Antibody substitutions against a polymerase nucleotidyl transferase domain-containing protein

The target is a polymerase nucleotidyl transferase domain-containing protein: MERIAYFKSPERFVREMKEHIYKVVKEFEIYIFGSAVRGDYSPGLSDIDVAIVSDEFKDRDKKLQVYDLLFEKYFHTPFEFHILTKRQWEFYRRFIGDDLVKV

The starting antibody Fv, with heavy (HC) and light (LC) chains each numbered sequentially: VH: QVQLVQSGAEVKKPGSSVKVSCKASGGDFGLAYHHWVRQAPGQGLEWIGRIIVNDDDINYNQKFKGRATITADKSTSTAYMELSSLRSEDTAVYYCARRSPLDREKILYWGQGTLVTVSS VL: QIQLTQSPSSLSASVGDRVTITCSASSSVSSFYWYQQKPGKAPKAWIYYASKLASGVPSRFSGSGSGTDYTLTISSLQPEDFATYYCQQENFRSLTFGGGTKVEIK

Nothing here is measured; all structures and outcomes are computed predictions.

Does HC R104N/LC R93K give the target a stronger partner? HC Arg104 grazes target Ser46, while LC Arg93 lies against target Leu64 and forms a salt bridge with Asp68.

Prediction: No, a far weaker one. The mutant has no reliable pose, so its contacts cannot explain the drop. The start remains the working design.

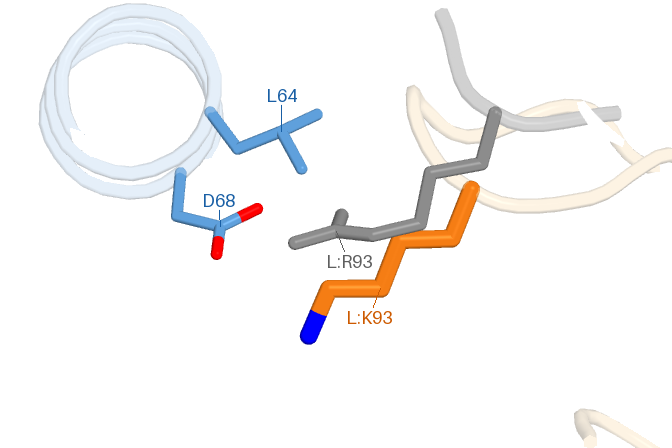
LC R93K beside target Leu64 and Asp68, with the old side chain gray, the new one orange and target residues blue. In every panel, a dashed line is a polar contact in that particular model; only those that persist from model to model count as bonds in the text.

True or false: HC D55E, replacing an aspartate hydrogen-bonded to target Gln88, costs binding.

Prediction: False; it gains a great deal and becomes the working design. The pose shifts, and the glutamate hydrogen-bonds to target His82, Tyr92 and, through its backbone, Lys63. Both favorable and repulsive contacts with target Arg60 disappear. The extra methylene probably lets the carboxylate reach better partners.

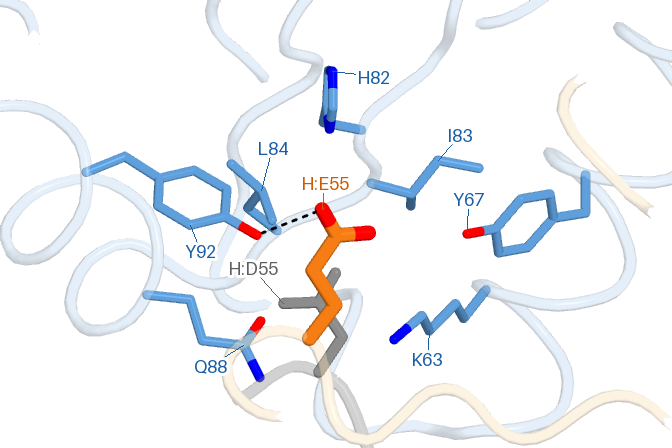
HC D55E among target Lys63, His82, Gln88 and Tyr92, with the old binder overlaid on the new pose.

How does HC R99G/LC S51D affect binding strength? HC Arg99 forms a salt bridge with target Glu80, and LC Ser51 skims target Leu45.

Prediction: It decreases sharply, and no dependable pose emerges. Losing the salt bridge is a plausible cause, though neither substitution is tested alone.

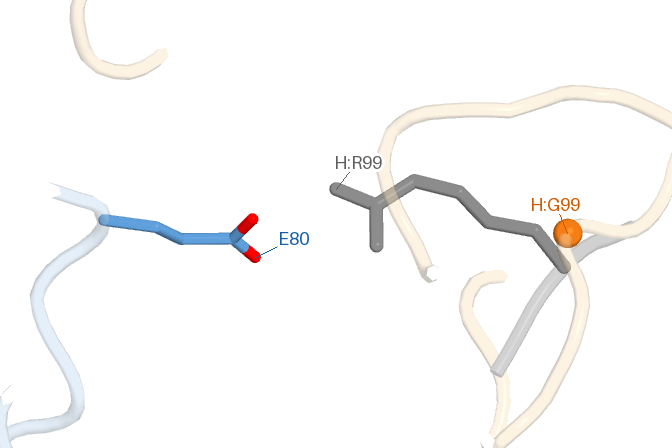
HC R99G near target Glu80, with the mutant overlaid on the earlier pose.

Does HC L31F/Y33V make a stronger partner? HC Leu31 rests on target Phe91, Tyr92 and Phe95, and HC Tyr33 hydrogen-bonds to target Glu80.

Prediction: No, a weaker one. Phenylalanine keeps the same aromatic neighbors, but valine makes no lasting contact, and HC Asn54 loses its hydrogen bonds to target Gln88. The missing polar contacts may explain the decline.

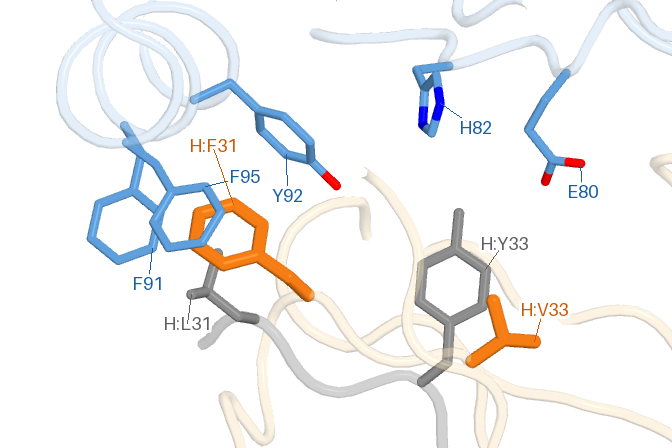
HC L31F/Y33V with target Glu80, His82, Phe91, Tyr92 and Phe95.

True or false: LC E90R, replacing a glutamate with no stable target contact, sacrifices binding.

Prediction: False; binding improves, and the substitution joins the working design. Arginine forms salt bridges with target Asp47 and Glu80, so a positive charge appears to suit this acidic patch.

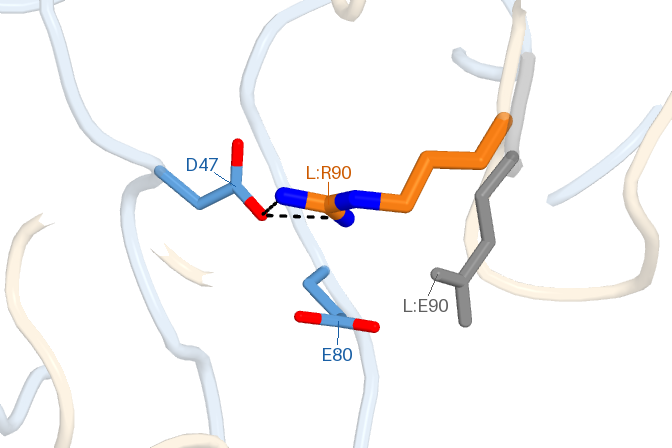
LC E90R with target Asp47 and Glu80.

What does HC R99I/LC R90N do to binding strength? Both arginines pair with target Glu80, and LC Arg90 also with target Asp47.

Prediction: It falls steeply. Neither replacement holds a contact, and HC Lys106 also loses its bridge to target Glu80. The acidic patch seems to need long, positive side chains.

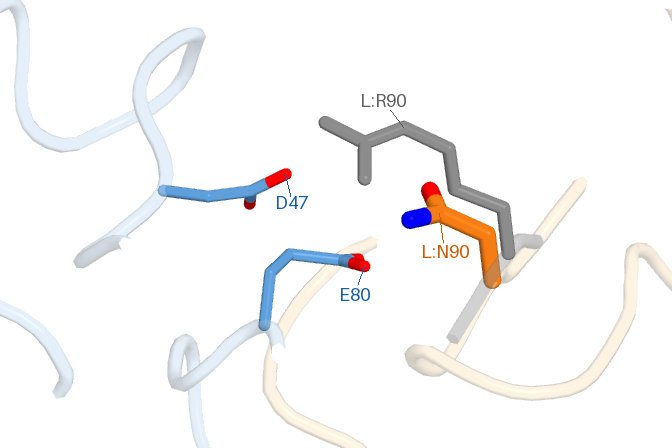
LC R90N with target Asp47 and Glu80.

Does LC K52L, replacing a lysine that leans on target Leu45, yield a stronger partner?

Prediction: No, a roughly equivalent one, so lysine stays. Leucine keeps that contact, although LC Tyr49 loses a hydrogen bond to target Asp47. The lysine's charge appears dispensable.

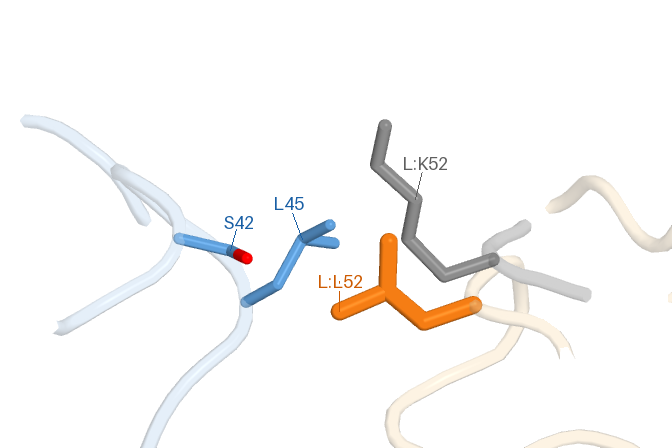
LC K52L beside target Ser42 and Leu45.

True or false: HC E55Y costs binding. The glutamate hydrogen-bonds to target Lys63, His82 and Tyr92 and touches Leu84.

Prediction: True, much binding is lost. In a shifted pose, tyrosine lies against target Lys63, Tyr67 and Ile83 and bonds to the backbone of Phe81 and Ile83. The bulky, neutral ring probably cannot fill the glutamate's place, and its new contacts do not compensate.

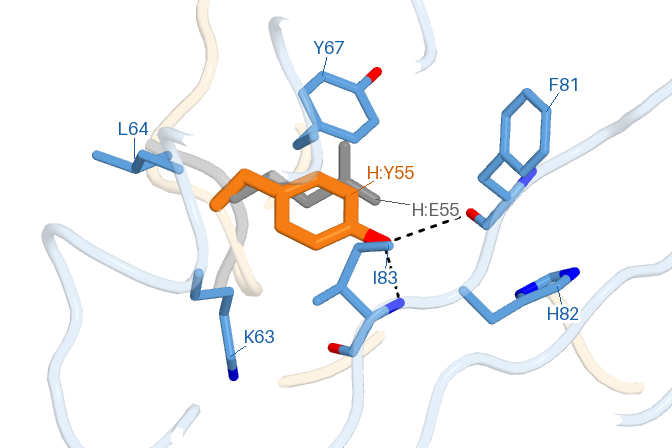
HC E55Y among target Lys63, Tyr67, Phe81 and Ile83, with the old binder overlaid on the new pose.

What is the impact of HC D56N/LC R90Q? HC Asp56 hydrogen-bonds to target Gln88, and LC Arg90 bridges target Asp47 and Glu80.

Prediction: Binding strength drops greatly. The asparagine only brushes Gln88, and the glutamine finds no steady partner. Losing the arginine's charge is a likely contributor, but the two effects cannot be separated.

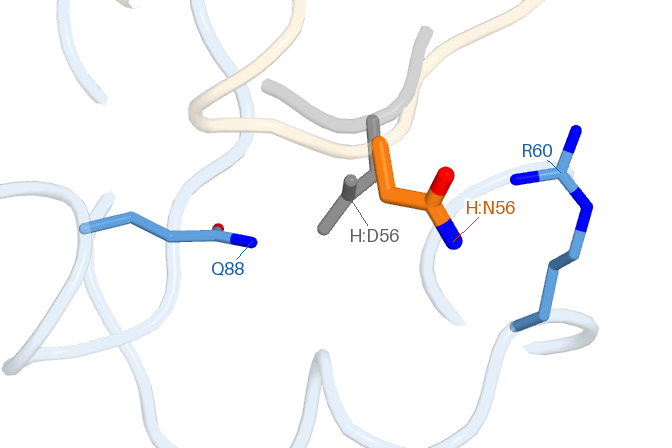
HC D56N near target Arg60 and Gln88.

Would LC K52Y, at the lysine touching target Leu45, give the target a stronger partner?

Prediction: No, a weaker one. Tyrosine meets target Arg3 and Gly44 instead. New salt bridges form elsewhere, but HC Asn54 loses contacts with target Gln88 and Tyr92. The ring may fit poorly where a slimmer side chain rests on Leu45.

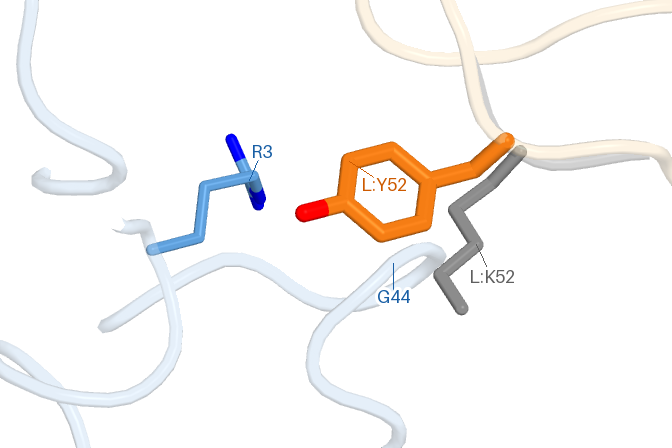
LC K52Y with target Arg3 and Gly44, with the old binder overlaid on the new pose.

True or false: HC G30L/LC K52N weakens binding. HC Gly30 just reaches target Phe91, and LC Lys52 sits against target Leu45.

Prediction: False; binding is about the same, and neither substitution is kept. Leucine settles on Phe91 and asparagine stays on Leu45. Either both changes matter little or their effects cancel.

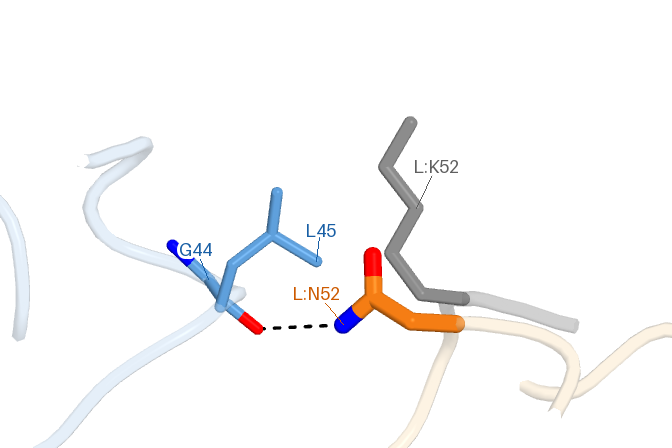
LC K52N beside target Gly44 and Leu45.

How does binding strength respond to HC K106N/LC S30G? HC Lys106 bridges target Asp47, Asp49 and Glu80, while LC Ser30 hydrogen-bonds to target Arg3 and the backbone of His76 and Thr77.

Prediction: It decreases. Asparagine offers only a hydrogen bond to Asp47, and glycine keeps only its backbone bond to Arg3. The lost charge and the lost hydroxyl could both contribute.

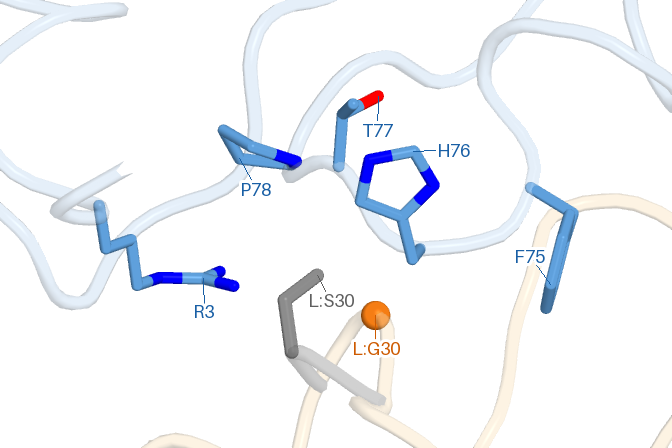
LC S30G among target Arg3, Phe75, His76, Thr77 and Pro78.

Is the HC G30A/D57R mutant a stronger partner? HC Gly30 grazes target Phe91, and HC Asp57 lightly touches target Lys63 and Tyr67.

Prediction: No, a comparable one, and the working design is unchanged. Alanine rests on Phe91 and arginine on Tyr67, but the closer contacts bring no clear benefit.

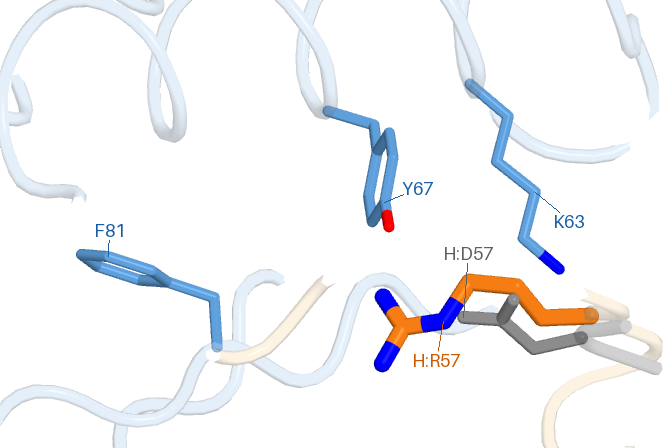
HC D57R with target Lys63, Tyr67 and Phe81.

True or false: HC D28N/G30L gives up some binding. HC Asp28 and Gly30 make only glancing contact with target Phe95 and Phe91, respectively.

Prediction: False; it gains binding, and both substitutions are carried forward. Asparagine now lies against Phe95 and leucine against Phe91. Covering these rings with uncharged side chains probably helps, though neither substitution is isolated, and HC G30L brings no gain when paired with LC K52N.

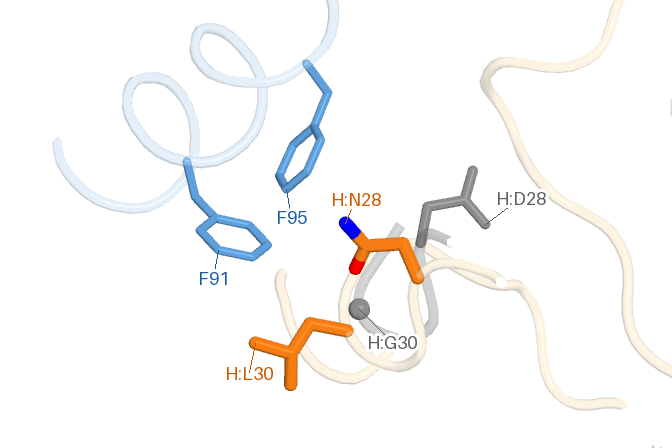
HC D28N/G30L with target Phe91 and Phe95.

What effect does HC R99Y/LC V29K have? HC Arg99 pairs with target Glu80, and LC Val29 skims target His76.

Prediction: Binding strength decreases sharply. Tyrosine hardly reaches Glu80, and lysine only brushes target Arg3, Tyr6 and the loop around His76. Every mutant lacking HC Arg99 fares far worse, which suggests its salt bridge matters, although each carries a second substitution.

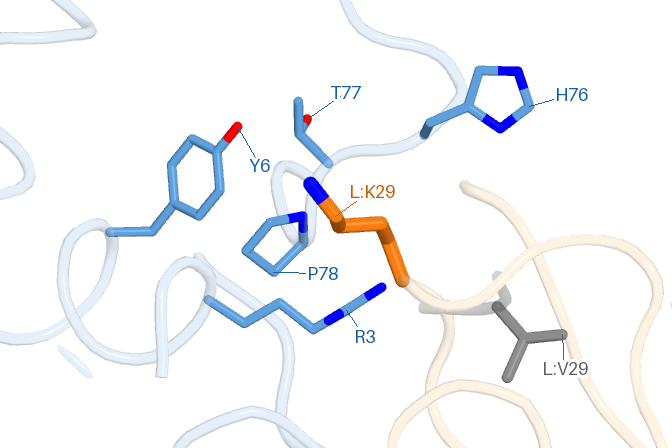
LC V29K near target Arg3, Tyr6, His76, Thr77 and Pro78, with the old binder overlaid on the new pose.

The best design, predicted to bind far better than the start, carries HC D28N/G30L/D55E and LC E90R: VH: QVQLVQSGAEVKKPGSSVKVSCKASGGNFLLAYHHWVRQAPGQGLEWIGRIIVNEDDINYNQKFKGRATITADKSTSTAYMELSSLRSEDTAVYYCARRSPLDREKILYWGQGTLVTVSS VL: QIQLTQSPSSLSASVGDRVTITCSASSSVSSFYWYQQKPGKAPKAWIYYASKLASGVPSRFSGSGSGTDYTLTISSLQPEDFATYYCQQRNFRSLTFGGGTKVEIK

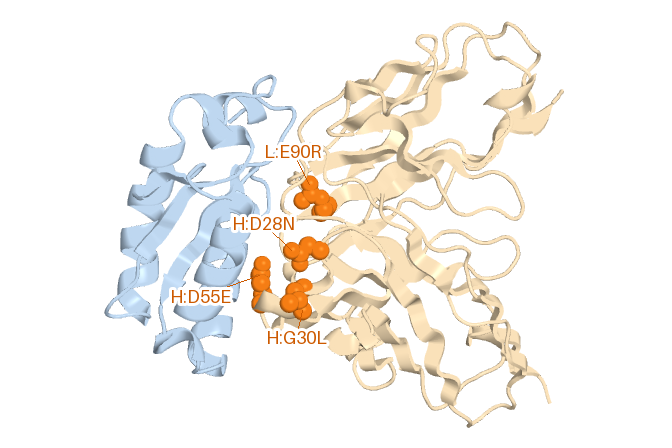
The final complex, with the target pale blue, the binder pale orange and side chains that differ from the start as orange spheres.

The predictions favor long, positive side chains at HC 99, HC 106 and LC 90, facing the acidic patch of target Asp47, Asp49 and Glu80. They favor glutamate at HC 55, reaching target His82 and Tyr92. Only HC 55 and LC 90 among these have support from single substitutions. Over target Phe91, Tyr92 and Phe95, the preferred surface is uncharged and mostly hydrophobic: HC Asn28, Leu30, Leu31 and Leu102. LC Phe92 and Arg93 cover target Tyr67 and Phe71.

The predictions argue against removing positive charge opposite the acidic patch and against tyrosine at HC 55 or LC 52. More tentatively, they favor keeping the polar side chains of HC Tyr33, HC Asp56 and LC Ser30.